Designing a minibinder against the bacterial RNA-binding protein Hfq

The target is Hfq, with this sequence: MGVKGQLLQDPFLNILRKERIPVSIYLVNGIKLQGQIDSFDQYVVLLKNSVTQMVYKHAISTIVPAKAISIPIPADTQTEQDEP

The starting minibinder has this sequence: SDPKRRRRWRLVLRLSANLRELDAELADGRTPAEVLRRRVARIREIFREIEEAAAEYAAEVGETQEVQILRVSFEAMARHLRELFAEVRRALQ

All structures here are modeled, so every effect on binding is a prediction and not a measurement.

The starting design serves as the reference, and the first change to the binder is p.Met77Val. Met77, in helix 3, rests against target Met54 and Tyr56. The variant ranks far lower, and the calculation cannot place it reliably on Hfq. Valine probably lacks the reach of methionine, and its branching near the backbone is also less suited to a helix.

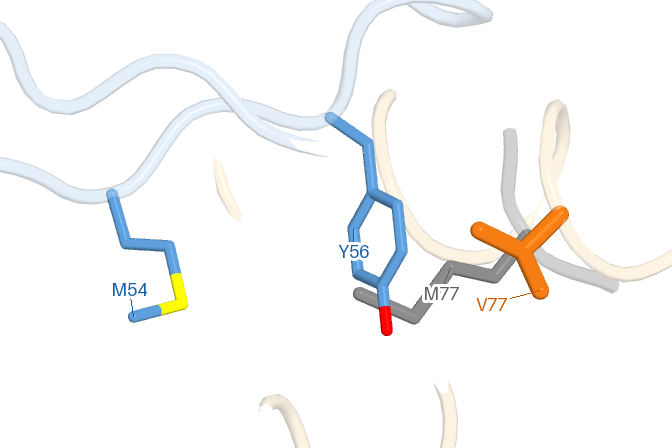
The binder change p.Met77Val beside target Met54 and Tyr56, with the old side chain in gray, the new one in orange and target residues in blue. Each close-up shows one of several predicted models, with close polar atoms joined by dashes; the discussion ignores those that don't recur across predictions.

The next variant combines p.Leu19Arg, p.Gln65Phe and p.Met77Lys. Leu19 in helix 1 lies against target Tyr43, Gln65 in helix 3 grazes target Leu33 and Gln53, and Met77 meets target Met54 and Tyr56. The predicted effect is strongly negative, with no dependable model of the complex. Putting charges at two nonpolar contacts is a plausible cause, though no single change can be blamed.

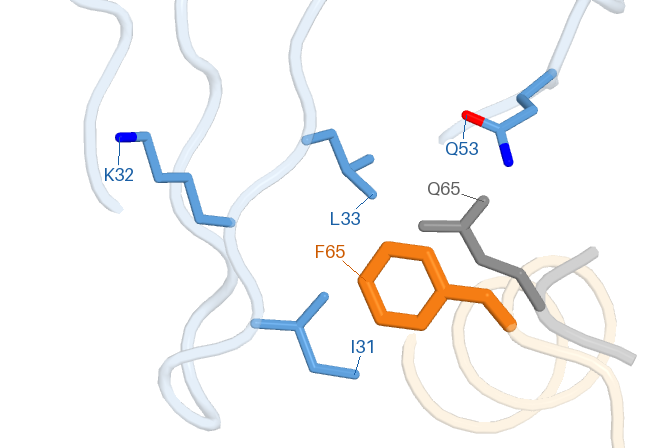
The change p.Gln65Phe with target Ile31, Lys32, Leu33 and Gln53.

The change p.Leu13Asn replaces a helix 1 leucine that only brushes target Asp41. This variant is a poorer predicted binder, and its position on Hfq is uncertain. So faint a contact hardly explains the loss; asparagine may instead weaken the helix or its nonpolar packing.

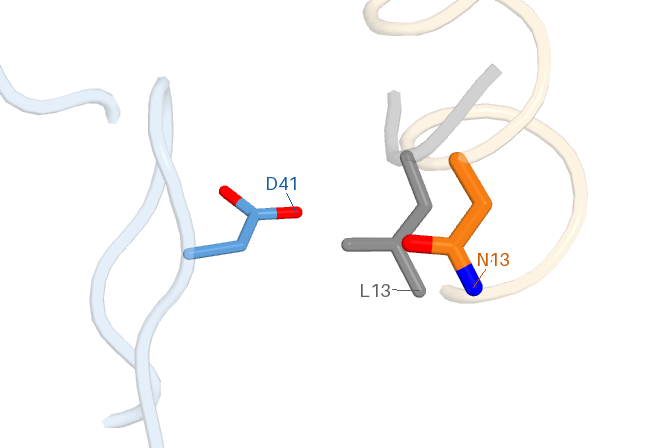
The change p.Leu13Asn near target Asp41.

In helix 3, p.Ile69Lys alters a residue that sits against target Leu33 and Gln53. The calculation strongly disfavors it and finds no convincing arrangement of the two proteins. These target strands likely need a nonpolar partner, since burying a lysine's charge is costly.

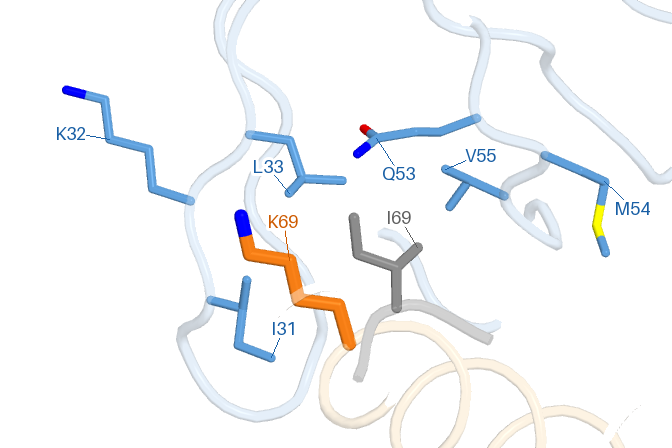
The change p.Ile69Lys, overlaid on the reference pose, with target residues including Ile31, Leu33 and Gln53.

With p.Arg20Tyr, an aromatic ring replaces a helix 1 arginine that touches target Gln42. The variant ranks lower. Tyr20 still meets Gln42, while binder Ile69 gains target Leu27 and Ile31 and binder Val72 loses Leu27. These shifts give no clear explanation, though a flexible polar side chain may suit the loop around Gln42 better than a rigid ring.

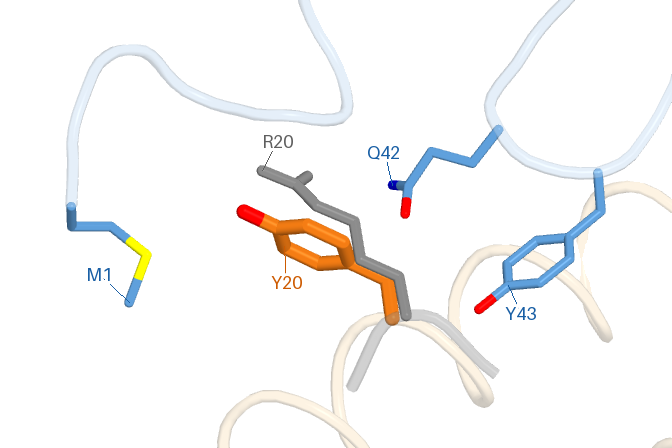
The change p.Arg20Tyr with target Met1, Gln42 and Tyr43.

Next comes p.Ala76Tyr, at a helix 3 alanine that nestles against His58 and Ala59 in a helical part of the target. The predicted effect is negative, and no reliable complex emerges. The two helices probably approach closely enough to admit a methyl group but not a ring.

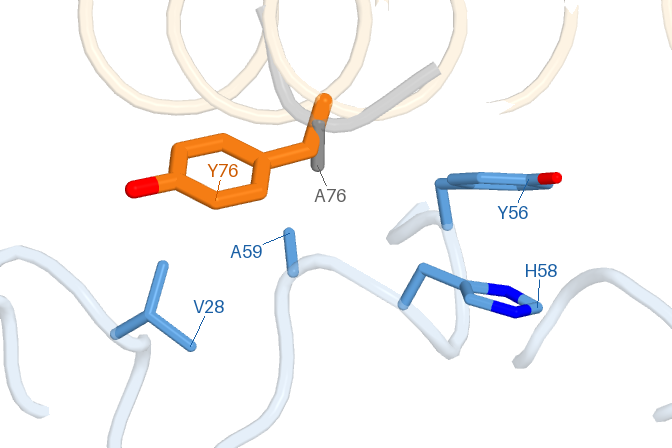
The change p.Ala76Tyr among target Val28, Tyr56, His58 and Ala59.

The change p.Ala54Leu lies in binder helix 2, where Ala54 has no lasting contact with Hfq. The variant ranks higher and becomes the reference. Leu54 does not engage the target either. Elsewhere, binder Leu13 gains target Met54 and binder Ile69 gains target Ile31, while binder Trp9 and Val12 lose target Leu46 and Val44, respectively. The benefit seems indirect, perhaps from packing within the binder that adjusts its contacting helices.

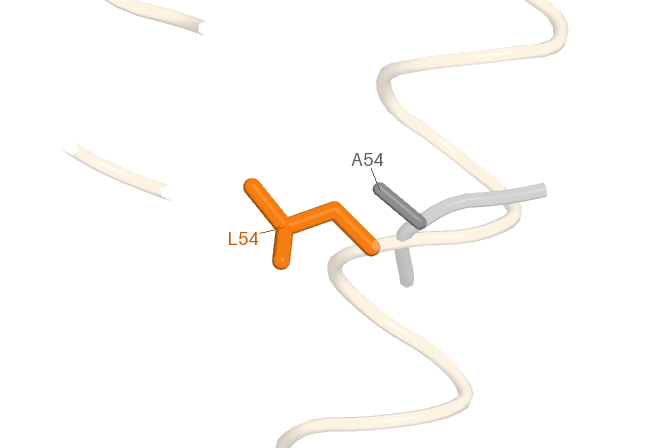
The change p.Ala54Leu, with no target residue near enough to draw.

On this new reference, p.Arg5Lys exchanges one positive residue for another in helix 1, where Arg5 skims target Val51 and Thr52. The ranking is essentially unchanged, so Arg5 stays. Lys5 forms a hydrogen bond to the Thr52 backbone, but such a bond at the rim of an interface may gain little over bonding to water.

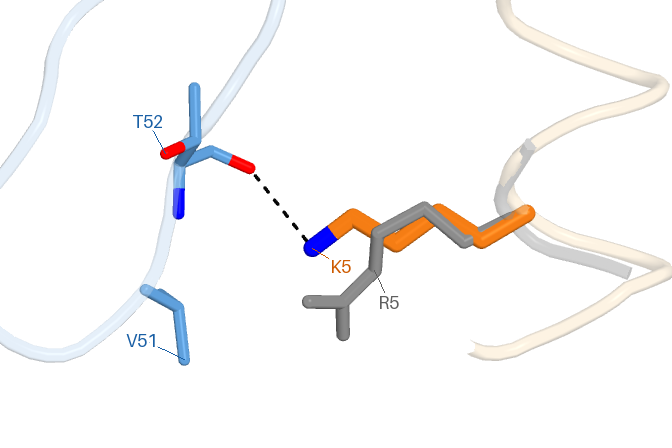
The change p.Arg5Lys beside target Val51 and Thr52.

Another variant joins p.Leu19Met, p.Ile69Phe and p.Ser73Tyr. Leu19 contacts target Tyr43, Ile69 fits against target Leu27, Ile31 and Leu33, and Ser73 in helix 3 hydrogen-bonds to the backbone of target Tyr56. The result is a much poorer predicted binder with no well-defined placement. Two new rings on one face of helix 3 may hold it away from the target strands, although the changes are not tested separately.

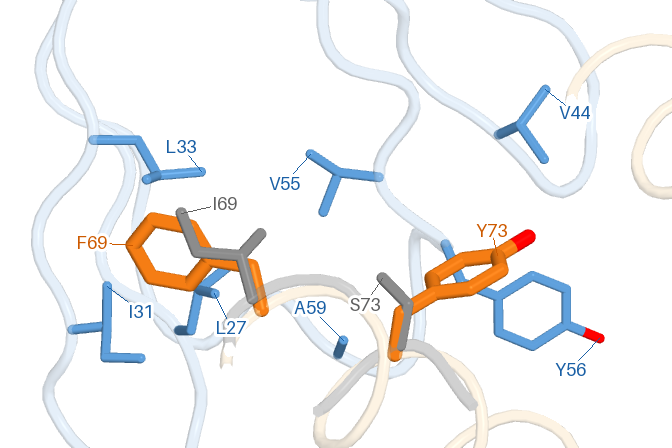
The changes p.Ile69Phe and p.Ser73Tyr, overlaid on the reference pose, with target residues including Leu27, Ile31, Leu33 and Tyr56.

The changes p.Asp23Tyr, p.Gln68His and p.Ala76His also come together. Asp23 in helix 1 hydrogen-bonds to target Tyr43, Gln68 in helix 3 lightly meets target Ile31, and Ala76 adjoins target His58 and Ala59. This variant ranks far lower, and its contacts cannot be read with confidence. Crowding at position 76 would agree with the earlier tyrosine result, but removing the Asp23 bond could contribute too.

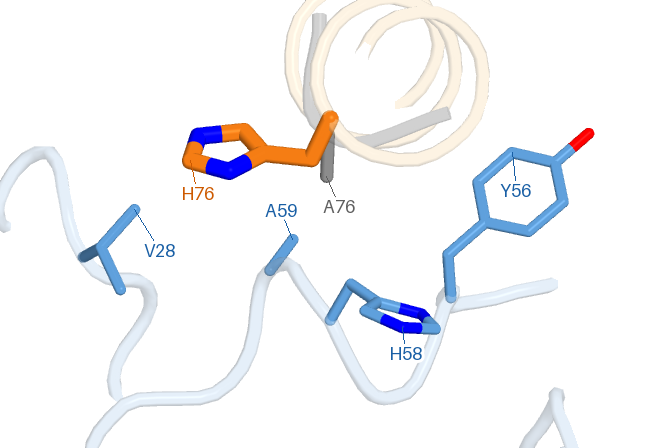
The change p.Ala76His with target Val28, Tyr56, His58 and Ala59.

The change p.Ser73Asn puts an amide in place of the hydroxyl that bonds to the backbone of target Tyr56. It is favored by the calculation and joins Leu54 in the reference. Asn73 hydrogen-bonds to the backbones of target Met54 and Tyr56 and also leans on Tyr56. Binder Trp9 regains target Leu46, while binder Ser16 loses target Tyr43. An amide offers separate donor and acceptor groups, which likely match the exposed backbone of this strand.

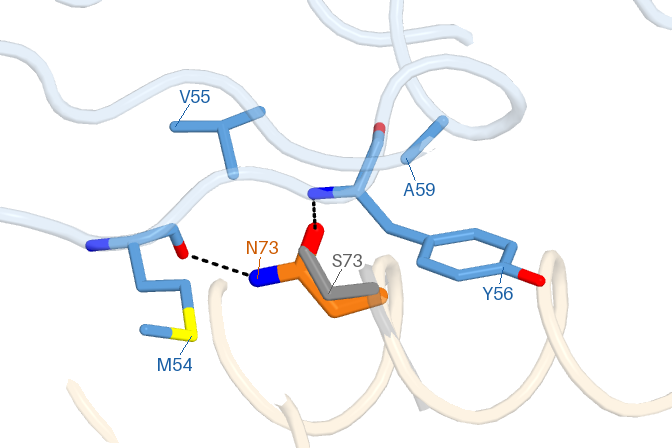
The change p.Ser73Asn alongside target Met54, Val55, Tyr56 and Ala59.

The same exchange in helix 1, p.Ser16Asn, affects a serine that hydrogen-bonds to target Asp41. Here the predicted effect is negative. Asn16 touches target Tyr43 but lacks the Asp41 bond, and binder Arg20 loses its packing against target Gln42 and Tyr43, though binder Ile69 picks up target Leu27. The larger side chain appears to disturb the fit along the Asp41 loop.

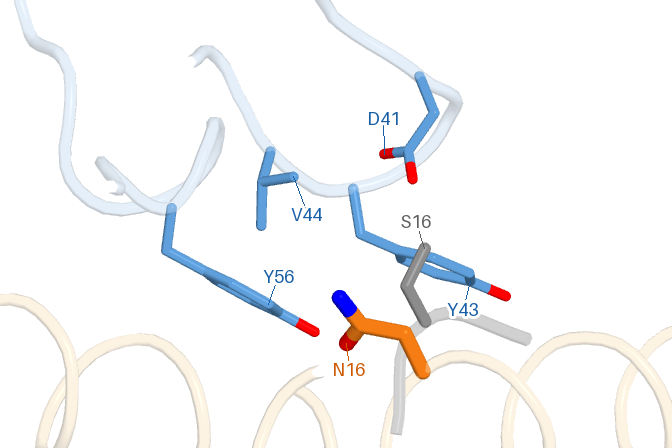
The change p.Ser16Asn with target Asp41, Tyr43, Val44 and Tyr56.

With p.Ala76Leu, a larger aliphatic group replaces the methyl facing target His58 and Ala59. The variant is strongly disfavored, and the calculation settles on no trustworthy complex. Lack of room is again the likely reason, although leucine fares worse against its reference than tyrosine does, so size may not be the whole story.

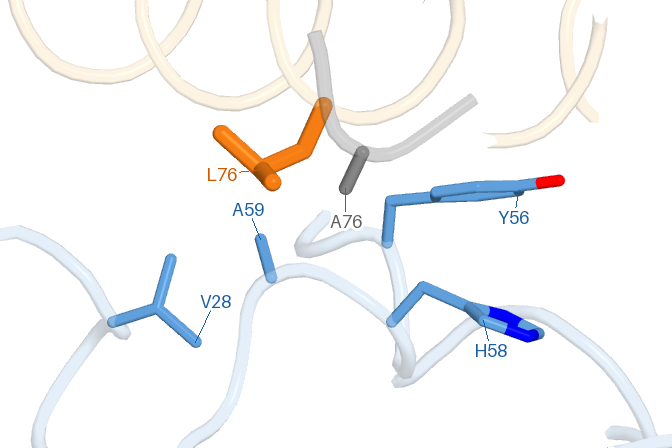
The change p.Ala76Leu among target Val28, Tyr56, His58 and Ala59.

The next variant carries p.Trp9Tyr, p.Arg20Glu and p.Gln65Leu. Trp9 in helix 1 covers target Leu46, Thr52 and Met54. Arg20 now forms a salt bridge with target Asp41 and lies along Gln42 and Tyr43, while Gln65 has no persistent contact. The predicted effect is about neutral, and none of the changes is kept. Tyr9 retains Thr52 and Met54 and bonds to the Thr52 backbone. Glu20 keeps its packing and bonds to the Gln42 backbone, but brings a like charge near Asp41. Binder Leu65 and Ile69 gain target Ile31 and Leu27, respectively. The added contacts may offset the less favorable charge pairing.

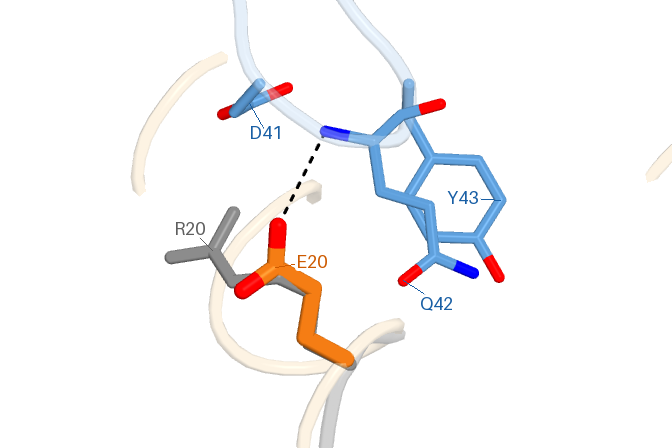
The change p.Arg20Glu beside target Asp41, Gln42 and Tyr43.

In helix 3, p.Val72Tyr replaces a valine seated against target Leu27 and Asn29. This is a far poorer predicted binder, for which no credible bound arrangement appears. Like Ala76 one turn along, Val72 probably occupies a space too tight for a large ring.

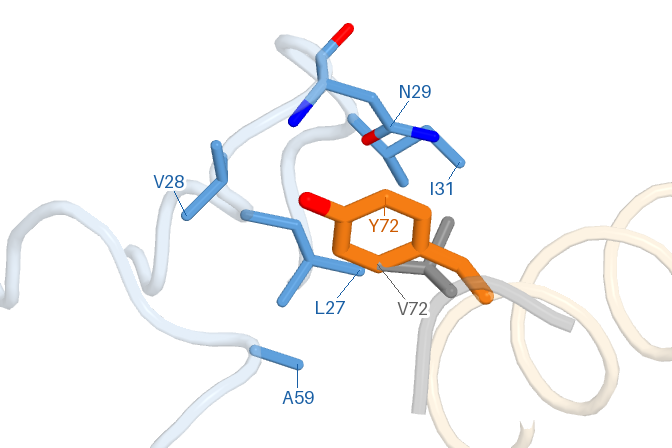
The change p.Val72Tyr with target Leu27, Val28, Asn29, Ile31 and Ala59.

Now consider p.Arg8Tyr, p.Trp9Phe and p.Leu70Phe together. Trp9 touches target Leu46, Thr52 and Met54, whereas Arg8 in helix 1 and Leu70 in helix 3 make no consistent contact. The variant is a better predicted binder, and all three changes enter the reference. Phe9 keeps Thr52 and Met54 but not Leu46, Tyr8 grazes Met54, and Phe70 has no stable target partner. Binder Ile69 gains target Leu27, and binder Asn73 gains target Val55. Helix 3 may sit more snugly as a result, but the credit cannot be assigned to one change.

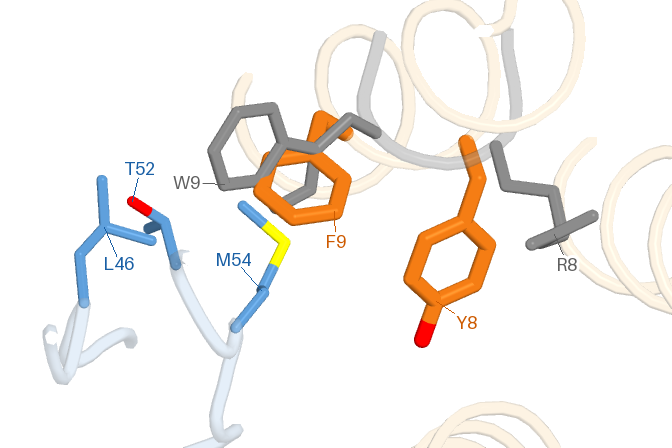
The changes p.Trp9Phe and p.Arg8Tyr near target Leu46, Thr52 and Met54.

The change p.Gln65Val shortens a side chain that just reaches target Ile31. The variant ranks about level with the reference and is not adopted. Val65 has no sustained contact, and binder His80 loses its packing against target Tyr56. Position 65 seems too peripheral to contribute much.

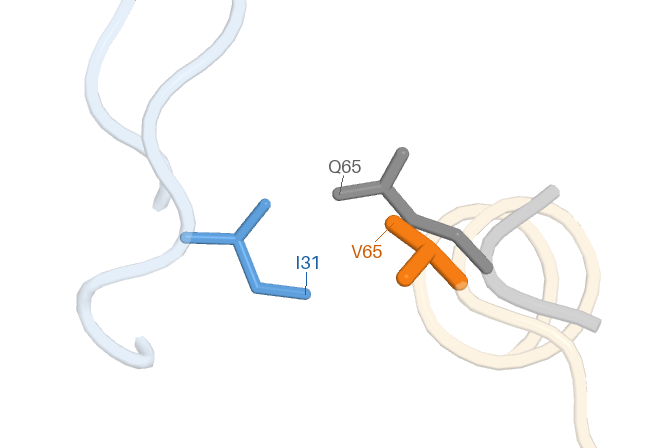
The change p.Gln65Val near target Ile31.

Farther along helix 3, p.Arg79Val removes a charged residue in slight contact with target Val28 and His58. The calculation shows no real preference, so Arg79 remains. Val79 does not hold on to the target, which suggests that the arginine's glancing contacts add little.

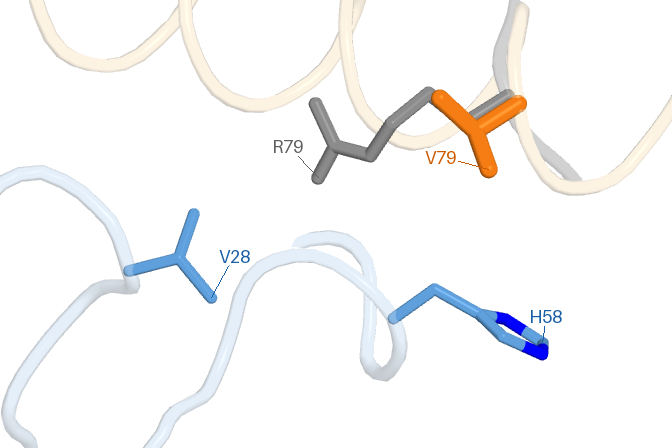
The change p.Arg79Val with target Val28 and His58.

A further variant combines p.Val12Ile, p.Ala76Lys and p.His80Tyr. Val12 in helix 1 meets target Met54, and Ala76 faces target His58 and Ala59. His80 in helix 3 sits among target Tyr43, Tyr56 and His58 and hydrogen-bonds to Tyr56. The predicted effect is strongly negative, leaving the mode of binding unresolved. Lysine at the apparently cramped position 76 is a likely contributor, but the other changes may also matter.

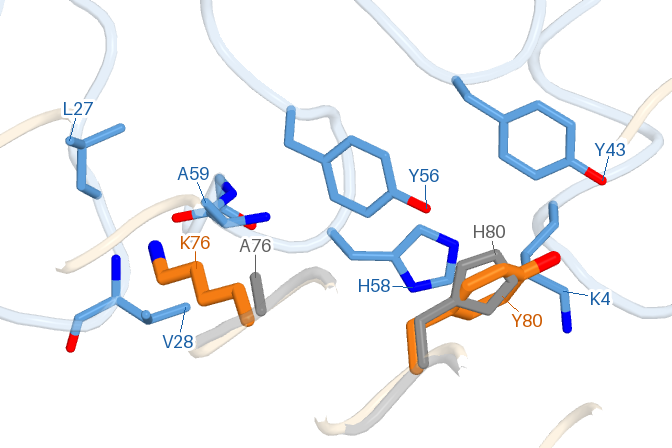
The changes p.His80Tyr and p.Ala76Lys, overlaid on the reference pose, with target residues including Tyr43, Tyr56, His58 and Ala59.

The best design overall carries p.Arg8Tyr, p.Trp9Phe, p.Ala54Leu, p.Leu70Phe and p.Ser73Asn. It ranks far higher than the starting design, and its interface is modeled with confidence.

Its sequence is: SDPKRRRYFRLVLRLSANLRELDAELADGRTPAEVLRRRVARIREIFREIEEALAEYAAEVGETQEVQIFRVNFEAMARHLRELFAEVRRALQ

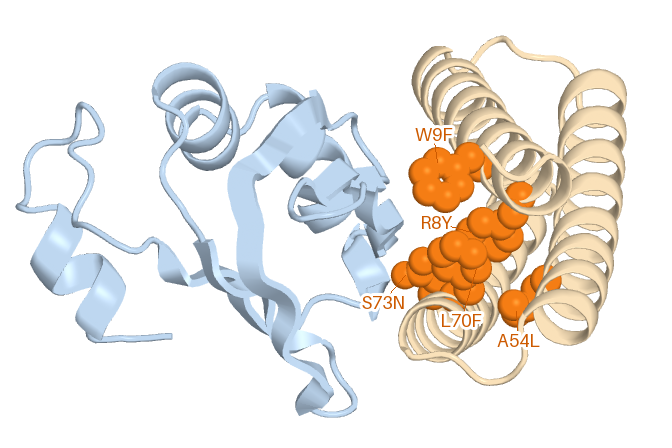
The whole final complex, with Hfq in pale blue, the binder in pale orange and side chains that differ from the start as orange spheres.

Against Hfq, the predictions favor a binder whose helix 3 fits closely to the target. That means nonpolar Ile69 against target Leu27 and Leu33, compact Val72 against target Leu27 and Asn29, tiny Ala76 against target His58 and Ala59, and long, flexible Met77 against target Tyr56. At binder position 73 they favor asparagine, whose amide bonds to the backbone of target Met54 and Tyr56. Binder His80 adds ring packing and a hydrogen bond at Tyr56, though it is never varied alone.

In helix 1, the favored design gathers Phe9, Val12 and Leu13 around target Met54 and sets Leu19 against target Tyr43 and Tyr56. Small, polar Ser16 and charged Arg20 and Asp23 engage the target loop from Asp41 to Tyr43. Away from the interface, leucine is preferred to alanine at binder position 54, while the single changes at rim positions 5, 65 and 79 make little difference. The predictions argue against enlarging Ala76, placing tyrosine at 20 or 72, introducing lysine at 69, shortening Met77 to valine, or using asparagine at 13 or 16.